# Shaping a nanobody against the Frizzled-4 FZ domain

A phenylalanine at the end of a helix is the landmark of this site on the FZ domain of human Frizzled-4, a Wnt receptor. Around it lie a proline, other aromatic rings and several polar side chains.

Target sequence: EEERRCDPIRISMCQNLGYNVTKMPNLVGHELQTDAELQLTTFTPLIQYGCSSQLQFFLCSVYVPMCTEKINIPIGPCGGMCLSVKRRCEPVLKEFGFAWPESLNCSKFPPQNDHNHMCMEG

Starting nanobody (VHH): EVQLVESGGGLVQPGRSLTLSCAASGFTVSKVLMGWYRQAPGKQRELVAAIGRSLTYYADSVKGRFTISRDNAKNSIYLQMNSLRPEDTALYYCAATDYNRRDWEQYWGQGTQVTVSS

Here is the predicted structure of the unmutated complex.
Amino acid sequence: EEERRCDPIRISMCQNLGYNVTKMPNLVGHELQTDAELQLTTFTPLIQYGCSSQLQFFLCSVYVPMCTEKINIPIGPCGGMCLSVKRRCEPVLKEFGFAWPESLNCSKFPPQNDHNHMCMEG
Amino acid sequence: EVQLVESGGGLVQPGRSLTLSCAASGFTVSKVLMGWYRQAPGKQRELVAAIGRSLTYYADSVKGRFTISRDNAKNSIYLQMNSLRPEDTALYYCAATDYNRRDWEQYWGQGTQVTVSS
């Protein structure tokens, strides 16, 4: 019996973003999409505020990273996209009273021209 | 134990006003992002207004009509809803988002119904 490699994305805010399959664990360690979705909903105020047009894609690329048959590891965001989102959204988060989350530290994500580590730019 | 209890919903005519209240226990409202969300039948839940340390947010559909406020002494937030319209009909929820934890957390009340109808 063949083991499934990729799973359909079940999180509604992460549908229609240019890829439709993912594989757990995600880039923050969630084993289930339901746990990823709970964490994603905490970002709703930031998303609705609209600080960056890339925020939703960036978050989905972390919490439901792209899965493909050609690569054995899930594909997340590039560090450049993280920095672009952080530059625009961190000031808003600070005005709400909070710091940029350590789980989304941009140094975790590969640069866009890394031949050994595929990543998404948006 | 974290609790959020909404009150003040009801049936009102278009053009009238209501004030929703949310009493919080188990955390301090000034230390988290407090918000009002609403969900109309068959629709997704949407953020209506939020109040943080130095920033308030309003959805475009309610700007100029709704006002969020915070009373730290009563550990409560309020939503003053003026010039109500039928499209404001929804179940209104108070929610707290705690960005101070390593894993961000969100807490919800049970909701209070607002119905705007002739």

Nothing was measured at the bench: all structures and outcomes were computed. Numbering runs sequentially along each chain, without an antibody scheme. Each variant was built on and compared with the reference, the best design up to that point.

## 1. Positions 100 and 104

CDR3 received glycine in place of Asn100 and isoleucine in place of Trp104. The asparagine had rested on target Phe98, and the tryptophan on target Thr42, Phe43, Leu93 and Pro101.

The variant outperformed the starting design in silico and became the reference. Ile104 kept the Thr42 and Phe43 contacts and made a backbone hydrogen bond to target Gln39, while Gly100 only grazed Phe98. Binder Tyr99 now packed against Thr42 and Phe43 too, so the smaller residues may have let the loop settle, though neither mutation was isolated.

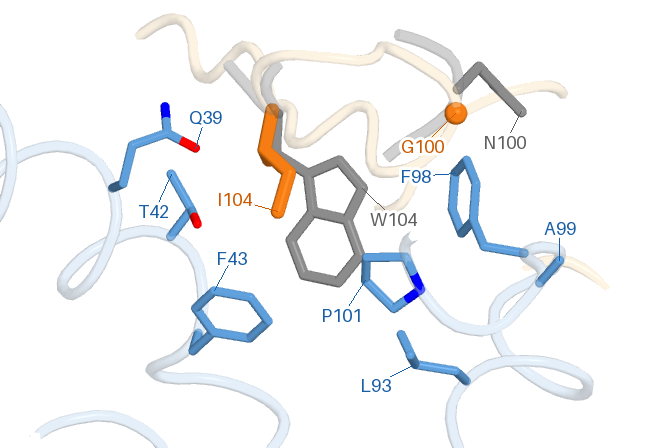
Isoleucine in place of Trp104 and glycine in place of Asn100, old side chains gray and new orange, with target Gln39, Thr42, Phe43 and Phe98 in blue. Each close-up shows one of several predicted models, with close polar atoms joined by dashes; the text counts only contacts that most of the models share.

## 2. Positions 54, 57 and 106

This variant had threonine in place of Ser54 and isoleucine in place of Tyr57 in CDR2, plus threonine in place of Gln106 in CDR3. On the target, the serine had hydrogen-bonded to Glu95, the tyrosine had touched Gln48 and Tyr49, and the glutamine had met Thr42.

The calculation favored the trio, and all three were carried forward. Ile57 lay against target Pro45 and Phe96, a nonpolar surface that plausibly suited an aliphatic side chain. Thr54 added a hydrogen bond to Glu95, and Thr106 stayed on Thr42. This comparison alone could not divide the credit.

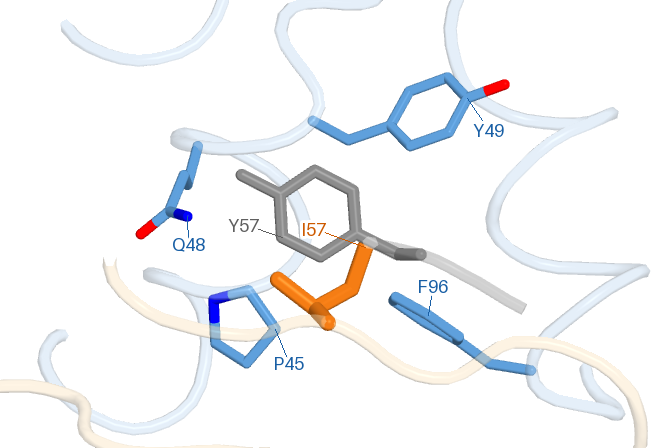
Isoleucine in place of Tyr57, beside target Pro45, Gln48, Tyr49 and Phe96.

## 3. Positions 52, 57 and 101

Next came leucine in place of Gly52, tyrosine in place of Ile57 and valine in place of Arg101. In CDR2, the glycine had skimmed target Glu95 and Phe96, and the isoleucine had covered Pro45 and Phe96. The CDR3 arginine had no steady partner.

The modelled interaction got much weaker, so the reference stood. Leu52 reached target Phe96 and Phe98, Tyr57 met target Thr44 and Pro45, and Val101 made only glancing contact. Binder Leu33 lost Phe96, suggesting that added bulk had disturbed the packing around that ring.

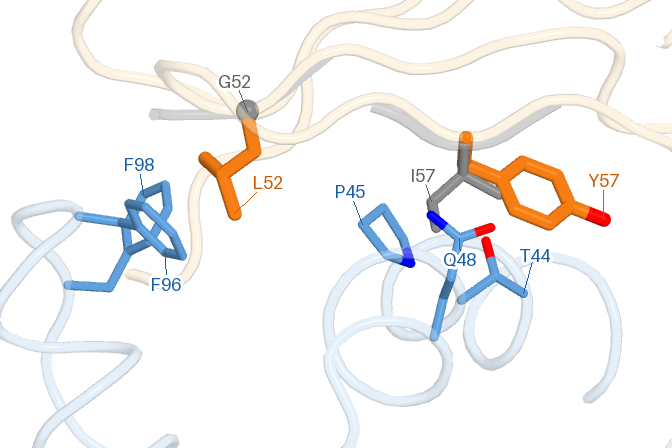
Tyrosine in place of Ile57 and leucine in place of Gly52 near target Pro45, Phe96 and Phe98, with the old binder overlaid on the new pose.

## 4. Position 98

The sole mutation was serine in place of Asp98, a CDR3 residue that had just brushed the target's Phe98.

It was predicted to impair binding and was dropped. Ser98 had no steady target contact, and neighboring Thr97 lost a hydrogen bond to target Thr42. Direct contacts explained little here; the aspartate may have helped shape the loop.

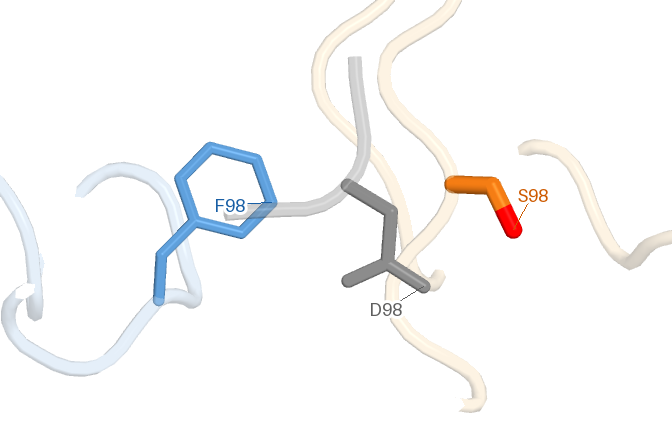
Serine in place of binder Asp98, shown with target Phe98.

## 5. Positions 33, 53 and 99

Each CDR changed, with tryptophan in place of Leu33, glutamine in place of Arg53 and methionine in place of Tyr99. The leucine had touched target Pro45 and Phe96, and the arginine target Lys94, Phe96 and Gly97. The tyrosine had hydrogen-bonded to the target's Thr42 backbone while lying against Phe43, Leu93, Phe98 and Pro101.

This combination underperformed in silico and was set aside. Trp33 reached further, to target Leu46, Leu93 and Phe98, but Gln53 lost the bond to Lys94, and Met99 retained only Phe43 and Phe98. Those losses may have outweighed the broader coverage, or the indole may have been too large.

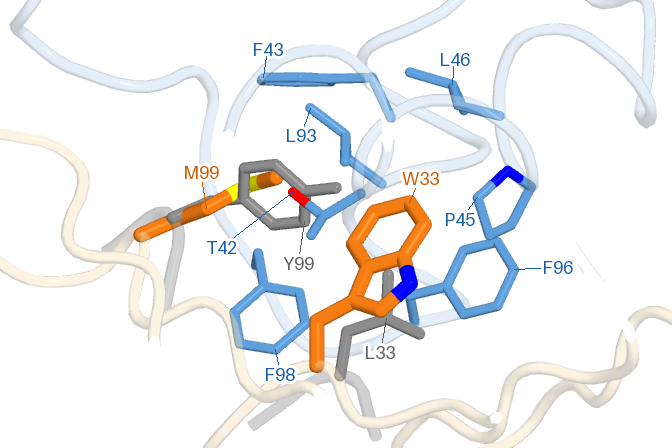
Tryptophan in place of Leu33 and methionine in place of Tyr99, among target Phe43, Pro45, Leu93, Phe96 and Phe98.

## 6. Positions 50 and 57

CDR2 took valine in place of Ala50 and threonine in place of Ile57. Both old residues had touched target Pro45, and the isoleucine also Phe96.

The pair was strongly disfavored by the calculation and was not kept. Val50 contacted both Pro45 and Phe96, but Thr57 scarcely reached target Gln48 and Phe96. Threonine is shorter and more polar than isoleucine, so lost nonpolar packing was a likely cost, although the valine could have contributed.

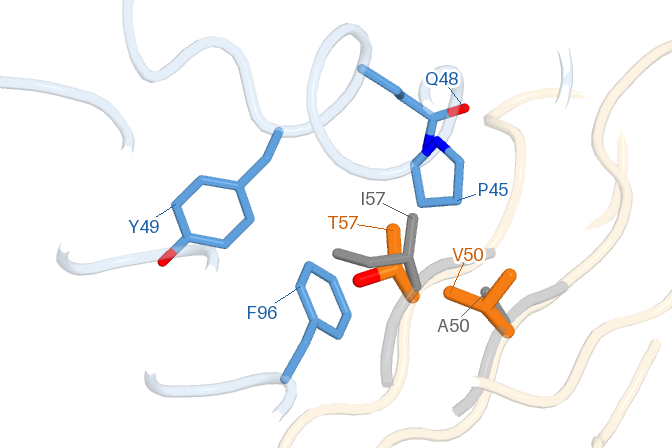
Threonine in place of Ile57 and valine in place of Ala50, facing target Pro45, Gln48, Tyr49 and Phe96.

## 7. Positions 57 and 104

Two rings went in: tyrosine in place of Ile57 and phenylalanine in place of Ile104. The first isoleucine had sat on target Pro45 and Phe96, the second on target Gln39, Phe43, Pro101 and Leu104.

The variant was predicted to bind worse, and both isoleucines stayed. Tyr57 shifted to target Gln48 and Tyr49, while Phe104 kept Gln39 and Phe43 and picked up target Thr42. Leaving the Pro45 and Phe96 patch was one plausible cause.

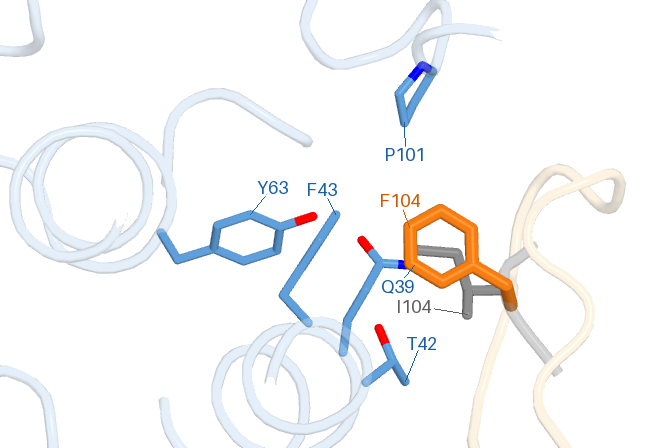
Phenylalanine in place of Ile104 near target Gln39, Thr42 and Phe43, with the old binder superimposed on the new pose.

## 8. Position 99

Here the only change was valine in place of Tyr99, which had bonded to the target's Thr42 backbone and nestled among Phe43, Leu93, Phe98 and Pro101.

Predicted binding became far worse, and the tyrosine was retained. Val99 touched only Phe98 and Pro101. A short, branched side chain apparently could not span this hydrophobic pocket as the ring had.

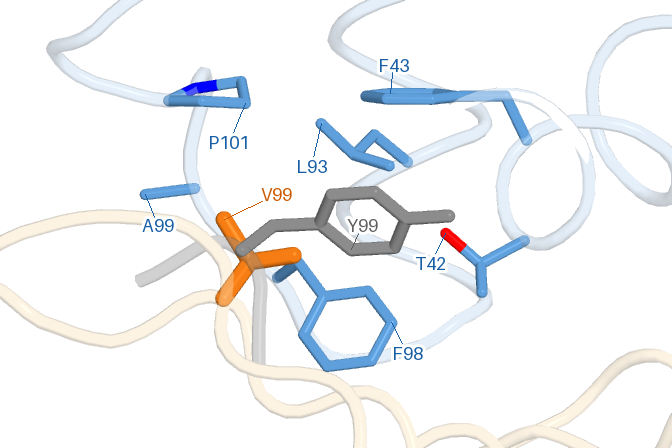
Valine in place of Tyr99, with target Thr42, Phe43, Leu93, Phe98 and Pro101.

## 9. Positions 99 and 104

This variant combined asparagine in place of Tyr99 with phenylalanine in place of Ile104. Both old residues had touched target Phe43 and Pro101, with the tyrosine also reaching Thr42, Leu93 and Phe98.

The calculation disfavored it, leaving the reference unchanged. Asn99 hardly met the target, while Phe104 spread over Thr42, Phe43, Leu93, Phe98 and Pro101. The new ring may have partly filled in for the missing tyrosine, which would fit a milder setback than in variant 8.

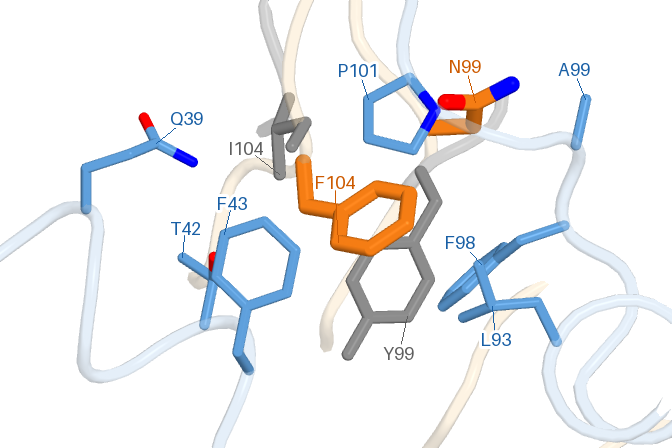
Phenylalanine in place of Ile104 and asparagine in place of Tyr99 near target Phe43, Leu93 and Phe98, with the old binder overlaid on the new pose.

## 10. Positions 55 and 57

CDR2 received valine in place of Leu55 and leucine in place of Ile57. The old leucine had contacted target Tyr49, Glu95 and Phe96, and the isoleucine Pro45 and Phe96.

The modelled interaction stayed about the same, and the reference was retained. Val55 gave up Tyr49, but Leu57 picked it up while holding Pro45 and Phe96. The pair seemed to cover the same surface between them.

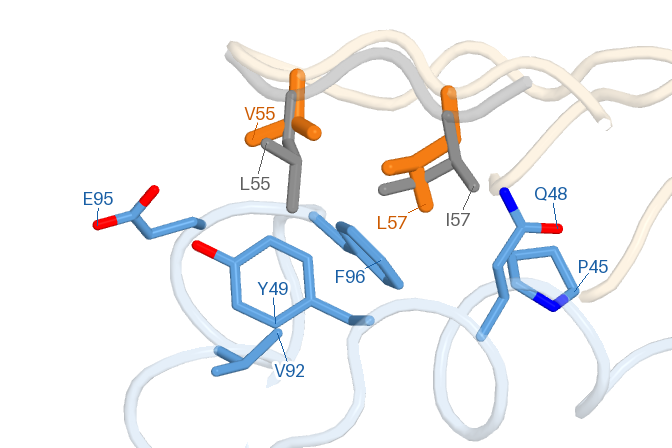
Leucine in place of Ile57 and valine in place of Leu55, against target Pro45, Tyr49, Glu95 and Phe96.

## 11. Position 57

Tyrosine in place of Ile57 now came alone, replacing the side chain that had lain on target Pro45 and Phe96.

It underperformed by a wide margin in silico and was discarded. Tyr57 still touched both residues and even hydrogen-bonded to target Gln48, so its own contacts did not explain the drop. Binder Ala50 lost Pro45, hinting that the ring altered how CDR2 sat. Tyrosine made different contacts in variants 3 and 7, and those were disfavored too.

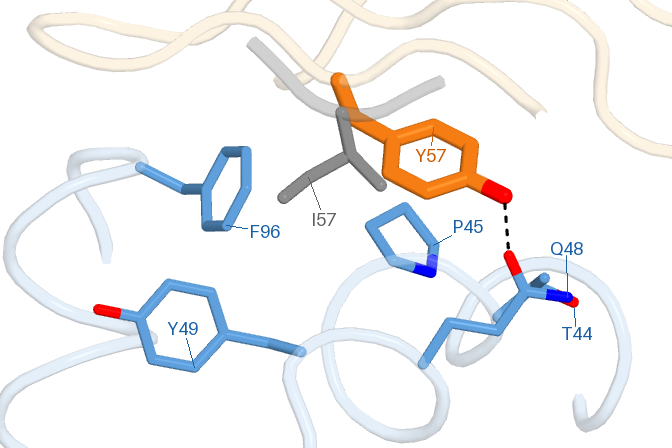
Tyrosine in place of Ile57, beside target Pro45, Gln48 and Phe96.

## 12. Positions 50 and 58

The CDR2 mutations were valine in place of Ala50, which had touched target Pro45, and histidine in place of Tyr58, whose backbone had bonded to target Gln48.

Together they were predicted to impair binding, and neither was kept. Both contacts survived, leaving the cause unclear. Binder Thr54 and Thr97 lost hydrogen bonds to target Glu95 and Thr42 respectively, perhaps through a small shift of the nanobody.

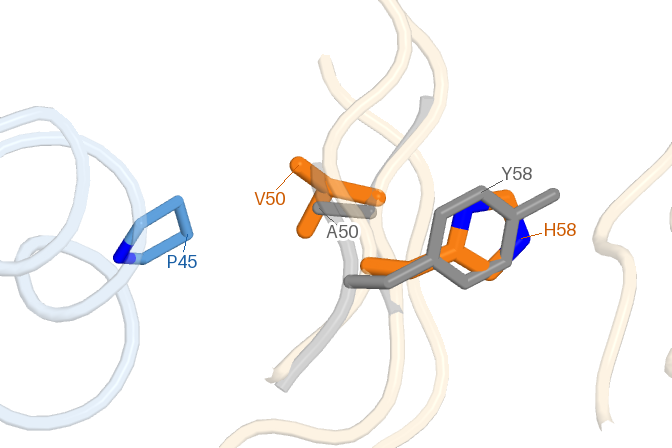
Valine in place of Ala50 and histidine in place of Tyr58, shown with target Pro45.

## 13. Position 106

Glutamine in place of Thr106 restored the starting residue at a CDR3 position that had leaned on target Thr42.

The calculation slightly favored this variant, which became the reference. Gln106 touched the same threonine, offering no clear local explanation, while binder Ile57 gained target Tyr49 and binder Arg53 regained a backbone bond with target Glu95. The gain in variant 2 had therefore probably come from CDR2.

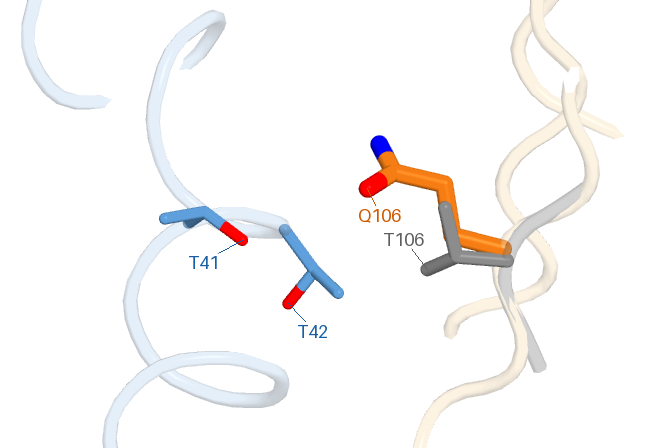
Glutamine in place of Thr106 near target Thr41 and Thr42, with the old binder superimposed on the new pose.

## 14. Positions 53 and 99

This variant carried lysine in place of Arg53 and phenylalanine in place of Tyr99. The arginine had paired backbone to backbone with target Glu95 and Phe96. The tyrosine had bonded to the target's Thr42 backbone and contacted Thr42, Phe43, Leu93, Phe96 and Phe98.

Predicted binding was essentially unchanged, so the reference stayed. Lys53 preserved the backbone pairing, and Phe99 kept most of the packing without the hydrogen bond. The ring thus appeared to matter more than its hydroxyl.

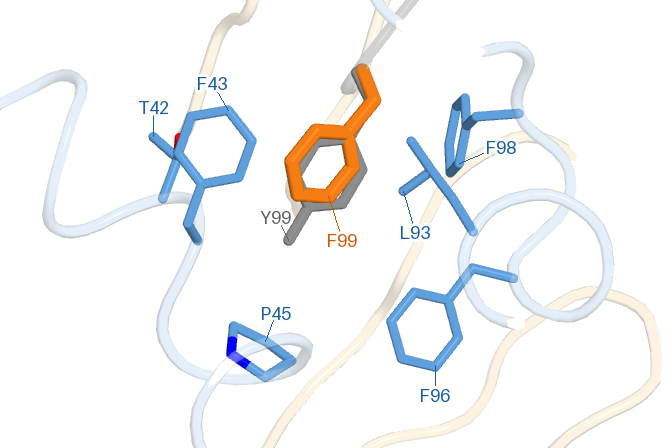
Phenylalanine in place of Tyr99, among target Thr42, Phe43, Leu93, Phe96 and Phe98.

## 15. Positions 31, 52 and 104

The mutations were isoleucine in place of Lys31, methionine in place of Gly52 and serine in place of Ile104. The CDR1 lysine had grazed target Phe98, and the glycine Glu95 and Phe96. Ile104 had covered target Thr42 and Phe43, with a backbone bond to Gln39.

The modelled interaction weakened sharply, and the variant was dropped. Ile31 remained peripheral, and Ser104 hydrogen-bonded to Thr42 but lost Phe43. Met52 pressed on Phe96, while binder Arg53 lost its backbone pairing and binder Leu33 lost Phe96. Crowding at position 52 would fit both this result and variant 3, though it was never tested alone.

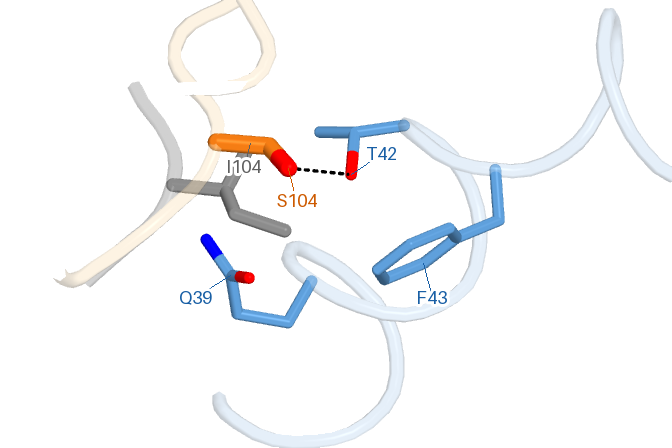
Serine in place of Ile104, beside target Gln39, Thr42 and Phe43.

## The best design and what the target wanted

Variant 13 was the best overall and was predicted to bind far better than the start. It carried threonine in place of Ser54, isoleucine in place of Tyr57, glycine in place of Asn100 and isoleucine in place of Trp104.

Final sequence: EVQLVESGGGLVQPGRSLTLSCAASGFTVSKVLMGWYRQAPGKQRELVAAIGRTLTIYADSVKGRFTISRDNAKNSIYLQMNSLRPEDTALYYCAATDYGRRDIEQYWGQGTQVTVSS

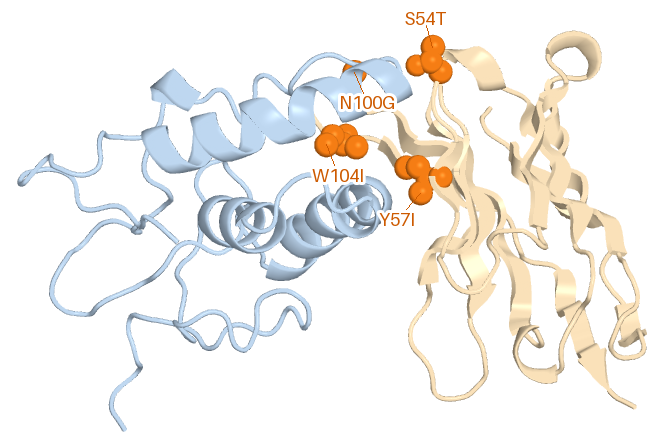
The final complex, with the target pale blue, the binder pale orange and side chains that differ from the start as orange spheres.

The predictions favored aliphatic side chains around target Pro45, Tyr49 and Phe96, supplied by binder Leu33, Leu55 and Ile57; valine at 55 with leucine at 57 did about as well. Beside them, binder positions 53 and 54 paired with the target backbone at Glu95 and Phe96. In CDR3, the calculation preferred tyrosine or phenylalanine at 99, against target Phe43, Leu93 and Phe98. It also favored binder Gly100 and Ile104 as a pair, Asp98 over serine and, slightly, Gln106 over threonine.

The clearest choices to avoid, by these predictions, were tyrosine at binder position 57 and valine at 99. Bulky residues at 52, valine at 50, threonine at 57 and methionine or asparagine at 99 were also suspect, but appeared only alongside other mutations.